Q: The target is an archaeal signal transduction protein, with this sequence: MKVGEVMTKNVITLRPDMTVKEAMEILVKNNIGGAPVTVNGKLVGIVTQRDLLSYLDMAYKRQGWIFIPTPFDIIEVPKLTALPYEKFTEIYEKFGQERIENVMQKKVYFVEPDDDIEDAIQLLGKAKVNRLPVVDKDKNVVGIITRGDILRALAGYKEKK

The starting nanobody, numbered sequentially along its chain, is: QVQLQESGGGLVQAGGSLRLSCAASGSISSFYFMGWYRQAPGKQRELVAAIIGGDYTDYANSVKGRFTISRDNAANTVYLQMNSLKPEDTAVYYCNVDRESSVYPGYDYWGQGTQVTVSS

The predicted pose of the binder on its target:
């Protein structure tokens, strides 16, 4: 199986000049954990919900984390009880105004449509990521391949015509 | 294997200019990421400027408007034009290239660095 046969072709992408707030809204609205960042179709970065939350933790400089379990996940949020409410609001708003270009991962692992899915599986493991942009030889984003895409393909082999 | 050689560092007065060069050995015509990092004594290495995806340029806020990254594809060379230099720009500058993919895993190469010293 080739990456191009398994990948999601309708890719949600972000721009470097977007704010973190805008990017978070897009990720939440589309129920995705991350998206490629593109300029004129070319891959320049990737943003994930995990990266955004890790950036917020660094901004608080070891304020600590509060773990909030849900039926589906454990949500980690910065421990904010040591700050006045006004300070928390100021820090949170400033984080939301950051540009994606300042928080995105700029060295991005990717695959090409003609790569074997076995190579994508190995790279997902090596990079410890849940998704890989799929780019052509000119670095234009043509898809995204996730662990879920691979699992669906292996479980069903191919979608019925 | 790719080897990187930086040049163009040195001592310059505040307000001056330097141009750093990073010459690559061998063919690296399809770089995803090409960048300059710097490390001042006692500080962490930081990204200063990068060309990503062939044409997108990215700069640290501290150098925007003063530094310009560029590439000469025929010479396999990356440049950093540094204008209006400040004492805070004093550091060892490192060239880095990266094209991590399933085809070229582990191509994250660094030069040995070139010293830039800006006197007040």
């Amino acid at each position: 199986m080739k990456v191009g046969e398994v990948m999601t072709k309708n890719v949600i992408t972000l721009r470097p000049d977007m704010t973190v707030k805008e990017a978070m809204e897009i990720l939440v609205k589309n129920n995705i954990g991350g998206a490629p960042v593109t300029v004129n179709g070319k891959l320049v970065g990737i943003v994930t919900q995990r990266d955004l939350l890790s950036y917020l933790d660094m901004a608080y400089k070891r304020q600590g984390w509060i773990f909030i379990p849900t039926p589906f996940d454990i949500i980690e949020v910065p421990k904010l009880t040591a700050l006045p409410y006004e300070k928390f609001t100021e820090i949170y708003e400033k984080f939301g105004q950051e540009r994606i270009e300042n928080v995105m991962q700029k060295k991005v692992y990717f695959v090409e449509p003609d790569d074997d899915i076995e190579d994508a599986i190995q790279l997902l493991g090596k990079a410890k990521v849940n998704r890989l942009p799929v780019v052509d030889k000119d670095k234009n984003v043509v898809g995204i391949i996730t662990r879920g895409d691979i699992l669906r393909a292996l479980a069903g082999y191919k979608e019925k015509k | 294997q790719v080897q990187l050689q930086e040049s163009g560092g040195g001592l310059v007065q505040a307000g001056g200019s330097l141009r750093l060069s990073c010459a690559a050995s061998g063919s690296i015509s399809s770089f995803y990421f090409m960048g300059w990092y710097r490390q001042a004594p006692g500080k962490q290495r930081e990204l200063v400027a990068a060309i990503i995806g062939g044409d997108y340029t990215d700069y640290a806020n501290s150098v925007k408007g003063r530094f310009t990254i560029s590439r000469d594809n025929a010479a396999n060379t990356v440049y950093l034009q540094m204008n209006s230099l400040k004492p805070e720009d004093t550091a060892v500058y490192y060239c880095n290239v990266d094209r991590e993919s399933s085809v070229y895993p582990g191509y994250d190469y660094w030069g040995q660095g070139t010293q830039v010293t800006v006197s007040s």

A: All structures and binding outcomes here are model predictions, and experiments might show otherwise.

Q: What does Y56M/D58M do to the binder?

A: It is predicted to be very harmful. In CDR2, Y56 lies against target P16, V39 and V44 and hydrogen-bonds to E101, while D58 forms a salt bridge with target K106. The variant has no reliable placement. Methionine offers neither hydroxyl nor charge, which may outweigh removing D58's repulsion with target E101.

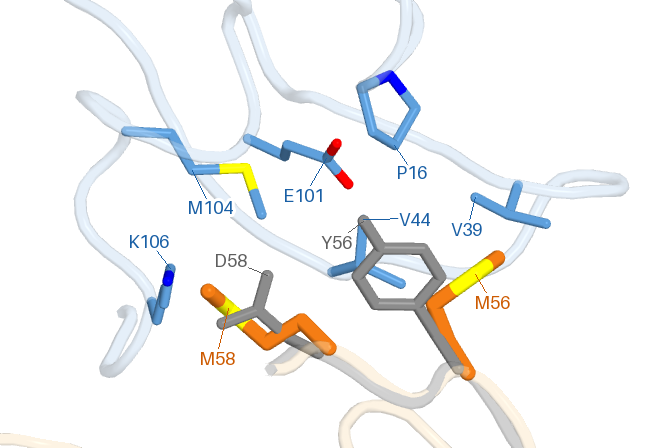
Y56M/D58M laid onto the earlier pose near target V44, E101 and K106, with old side chains gray, new ones orange and target residues blue. Dashes in these pictures mark polar contacts in a single prediction; the text counts only contacts that most of the models share.

Q: And Y32F/S101G?

A: This variant is far less likely to bind, by the model, and its position is uncertain. Y32 in CDR1 nestles among target L43, K107, V108 and F110 and hydrogen-bonds to the backbone of V44 and K106. S101 in CDR3 only grazes target F110 and L123, so the lost tyrosine hydroxyl is the likelier cause.

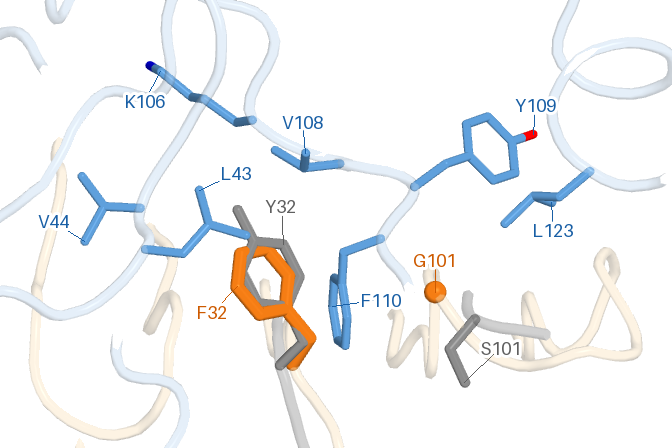
Y32F/S101G near target V44, K106 and F110.

Q: What about E100G alone?

A: It is superior by the score and becomes the working design. The CDR3 glutamate only brushes target V108, Y109 and F110, whereas glycine forms a backbone-to-backbone hydrogen bond with F110. Shedding the side chain probably lets the loop approach, although binder Y32 loses contact with target K107.

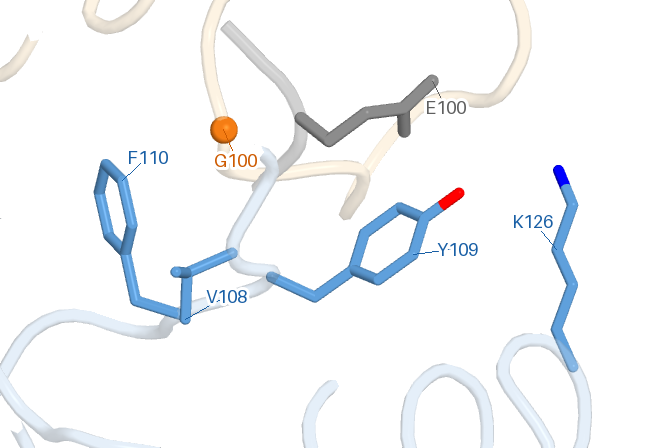
E100G beside target V108, Y109 and F110.

Q: How does F33Q/G100Y/Y107E compare with that?

A: It is far inferior by the score, with no dependable pose. It removes the CDR1 ring resting on target K106 and K107 and adds bulk where G100 bonds to target F110. Either could matter, while binder Y107 in CDR3 has no consistent contact to lose.

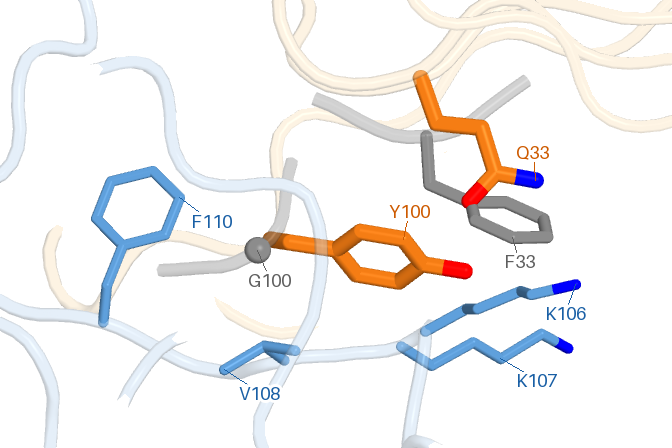
G100Y and F33Q near target K106, K107 and F110.

Q: What happens with Y32E/Y56F?

A: Binding becomes much less likely, by the model, which cannot place the variant reliably. Glutamate puts a charge where Y32 meets the hydrophobic target residues L43, V44, V108 and F110. Phenylalanine keeps the ring at 56 but cannot hydrogen-bond to target E101. Their effects cannot be separated.

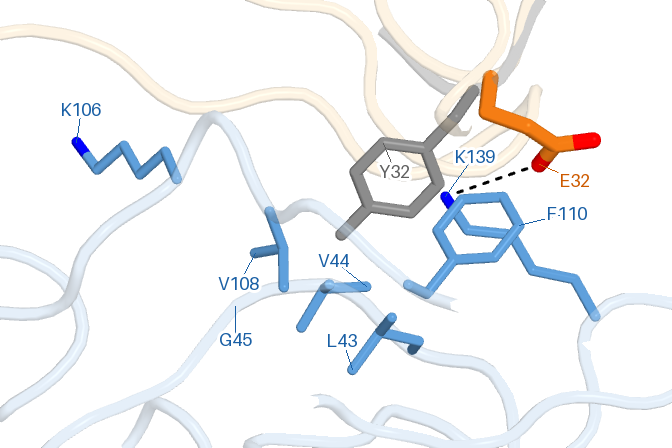
Y32E among target L43, V44, V108 and F110.

Q: And G53P/Y56F/D108N?

A: The combination is predicted to be very harmful, leaving no trustworthy pose. Proline stiffens CDR2 where G53 skims target K42 and L43. Y56F again removes the hydroxyl, and D108N neutralizes the CDR3 partner in a salt bridge with target K107. Any of these may contribute.

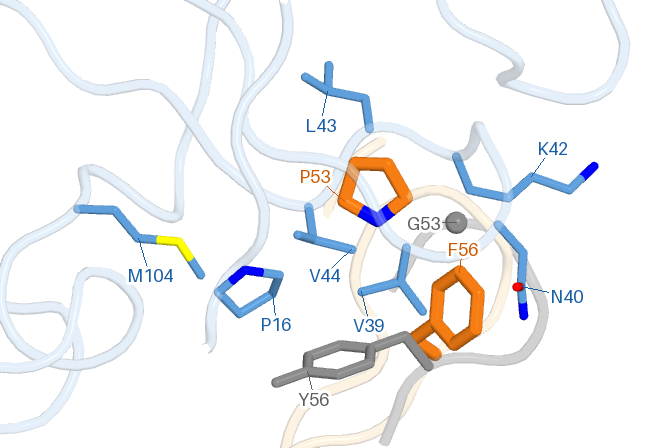
Y56F and G53P near target V39, K42, L43 and V44.

Q: How does Y32I/Y56N/S101L fare?

A: By the score it is far inferior, and no clear pose emerges. Isoleucine cannot reproduce Y32's hydrogen bond to the target's L43 backbone, and asparagine is probably too short to cover target P16, V39, V44 and M104 as Y56 does. Leucine also enlarges S101, which rests against target F110.

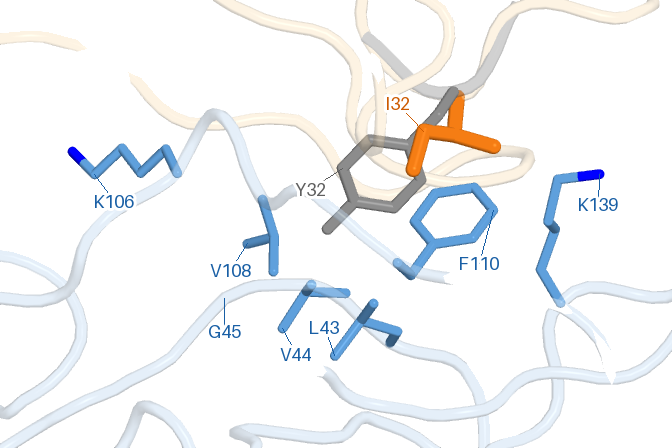
Y32I laid onto the earlier pose near target L43, V108 and F110.

Q: What of F33Q/G53T/P105G?

A: It is much less likely to bind, by the model. T53 gains a hydrogen bond to the target's L43 backbone and touches K139. However, Q33 keeps only a faint contact with target K107, and G105 in CDR3 loosens proline's contact with target K126.

Elsewhere, binder S30 gains a hydrogen bond to target K139 and D98 a salt bridge to K107, but binder N96 and G100 lose their bonds to K107 and F110. The gains apparently cannot offset the losses.

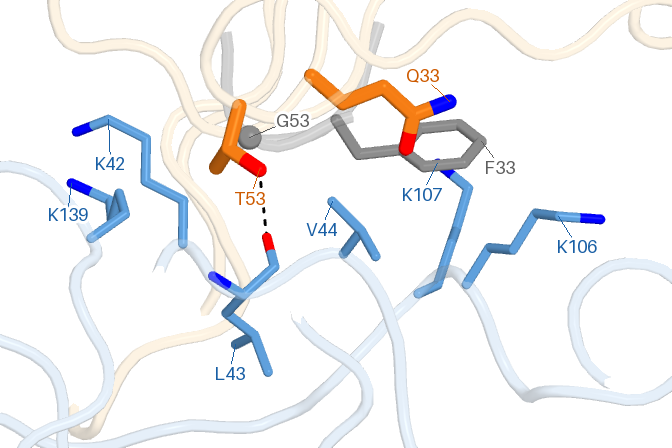
G53T and F33Q near target L43, K106, K107 and K139.

Q: And G53D by itself?

A: That edit is predicted to be very harmful, with no convincing pose. Although target K42 is nearby, the spot where glycine skims target L43 may be too confined for a carboxylate, which is costly to withdraw from water.

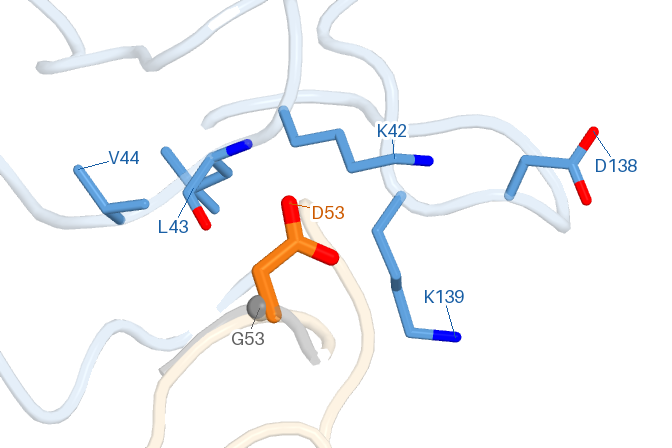
G53D laid onto the earlier pose near target K42, L43 and D138.

Q: What does Y56Q/D98W/S101L do?

A: It makes binding far less likely, by the model, and leaves the placement unresolved. Glutamine lacks Y56's flat ring for the target patch around V39 and V44. The larger CDR3 side chains may also crowd target K107, which D98 lightly touches, and F110, beside S101.

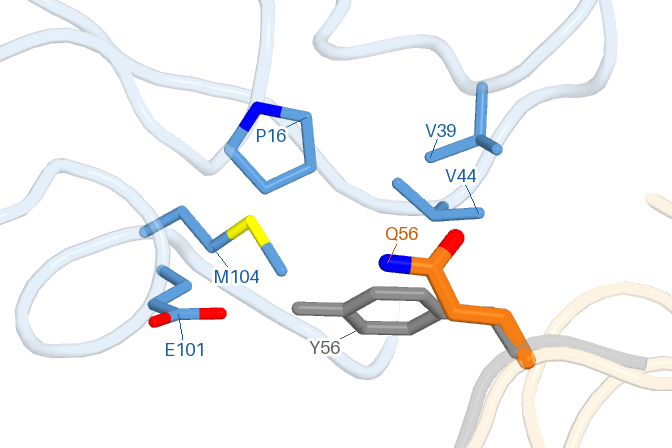
Y56Q laid onto the earlier pose near target V39, V44 and E101.

Q: How about F33W/G53S?

A: The pair is predicted to be helpful and joins E100G in the working design. W33 keeps the contacts with target K106 and K107, offering a broader ring to their long side chains. S53 adds a hydrogen bond to the target's L43 backbone. Binder S30 also bonds to target K139, Y32 and D98 settle against target K107, and D58's repulsion with target E101 disappears.

Neither edit can take sole credit. T53 makes the same L43 bond in an inferior variant, so that bond alone is no guarantee.

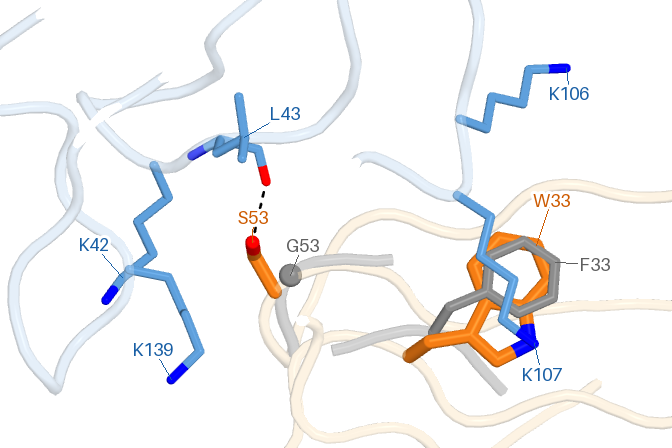
F33W/G53S near target L43, K106 and K107.

Q: What does G54D change?

A: It is predicted to be harmless, scoring about the same, and is not carried forward. This CDR2 glycine has no lasting target contact, while aspartate forms a salt bridge with target K42. Water may compete for that pairing, leaving little net gain.

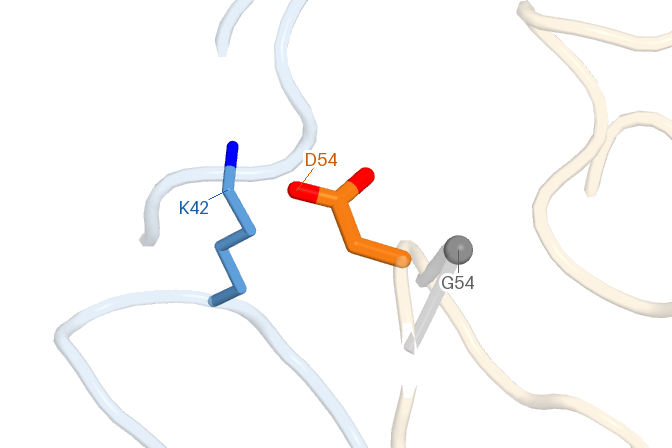
G54D beside target K42.

Q: And I52Y?

A: It is inferior by the score. Tyrosine touches target V44 and K106 just as this CDR2 isoleucine does, but binder S30 loses its bond to target K139, Y32 its contact with L43, and Y56 its contact with P16. The larger ring probably displaces its neighbours.

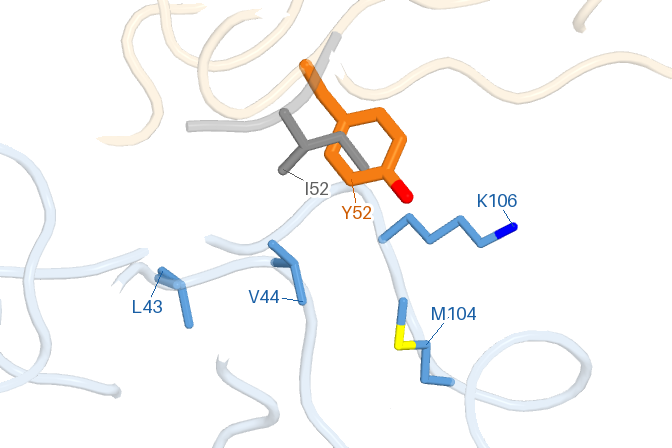
I52Y near target V44 and K106.

Q: What comes of Y32N/G100E?

A: The variant is predicted to be very harmful and cannot be placed with confidence. Asparagine is unlikely to match Y32's reach across target L43, K107, V108, F110 and K139 while bonding to the K106 backbone. G100E also reverses the earlier helpful edit beside target F110.

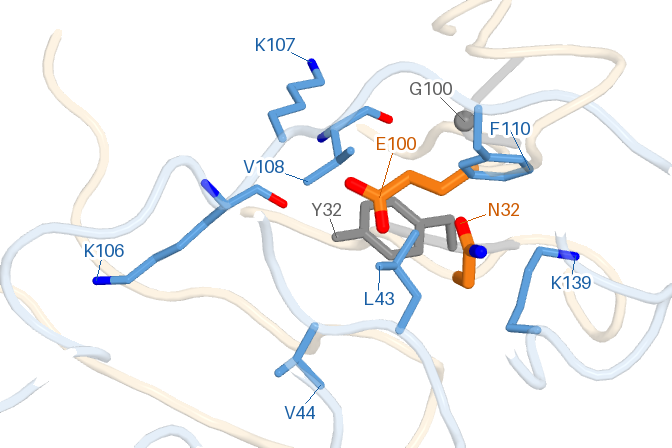
Y32N/G100E laid onto the earlier pose near target L43, K106 and F110.

Q: And S30K/S101G/S102A?

A: This variant is more likely to bind, by the model, and becomes the working design. K30 in CDR1 keeps the backbone hydrogen bond to target K139 and adds a salt bridge with D138. In CDR3, S102 only brushes target Y109, L123 and K126, whereas A102 takes over from G100 in bonding backbone to backbone with target F110. G101 grazes F110 as serine does. The new salt bridge and loop shift may both help, but neither is isolated.

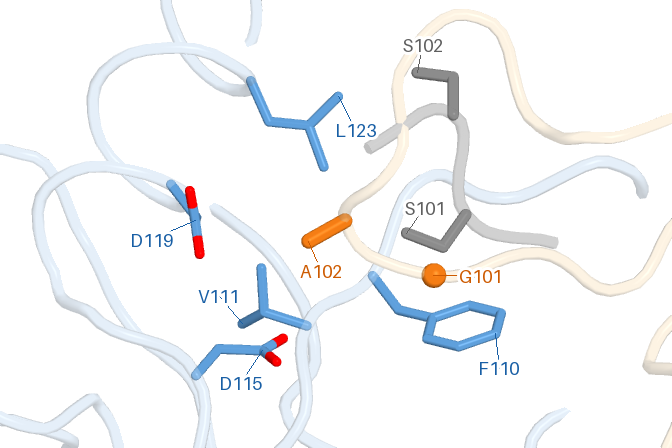
S102A and S101G near target F110, D115 and L123, with the old binder laid onto the new pose.

Q: Which design is best overall?

A: The one carrying S30K/F33W/G53S/E100G/S101G/S102A. It is far superior to the start by the score, with a confidently predicted interface: QVQLQESGGGLVQAGGSLRLSCAASGSISKFYWMGWYRQAPGKQRELVAAIISGDYTDYANSVKGRFTISRDNAANTVYLQMNSLKPEDTAVYYCNVDRGGAVYPGYDYWGQGTQVTVSS

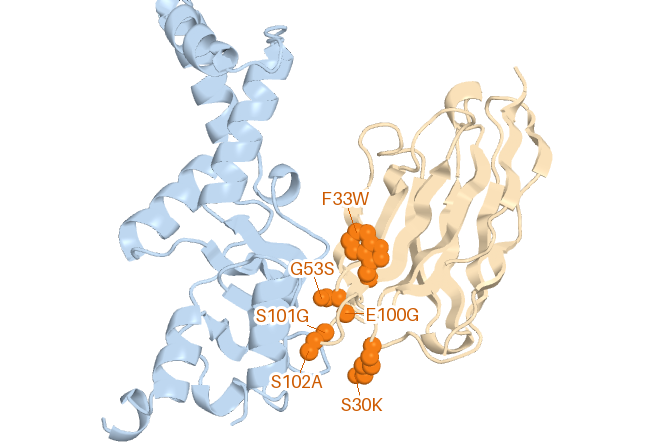
The final complex, with the target pale blue, the binder pale orange and side chains that differ from the start as orange spheres.

Q: What does this target want from a binder?

A: The predictions favor tyrosines at binder 32 and 56, each combining a ring with hydrogen bonding: Y32 against target L43, V108 and F110, and Y56 against P16, V39, V44 and E101. Every variant replacing either fares much worse, though always with other edits present.

Around target K106 and K107, they favor an aromatic residue at binder 33, a compact hydrophobic I52, and polar partners D58, N96 and D98. Binder K30 complements target D138, a small S53 meets the L43 backbone, and small residues at 100 to 102 suit backbone pairing with F110.

They argue against aspartate at binder 53, tyrosine at 52 and, less certainly, bulky side chains at 100 or 101. An added salt bridge, as at 54, need not improve predicted binding.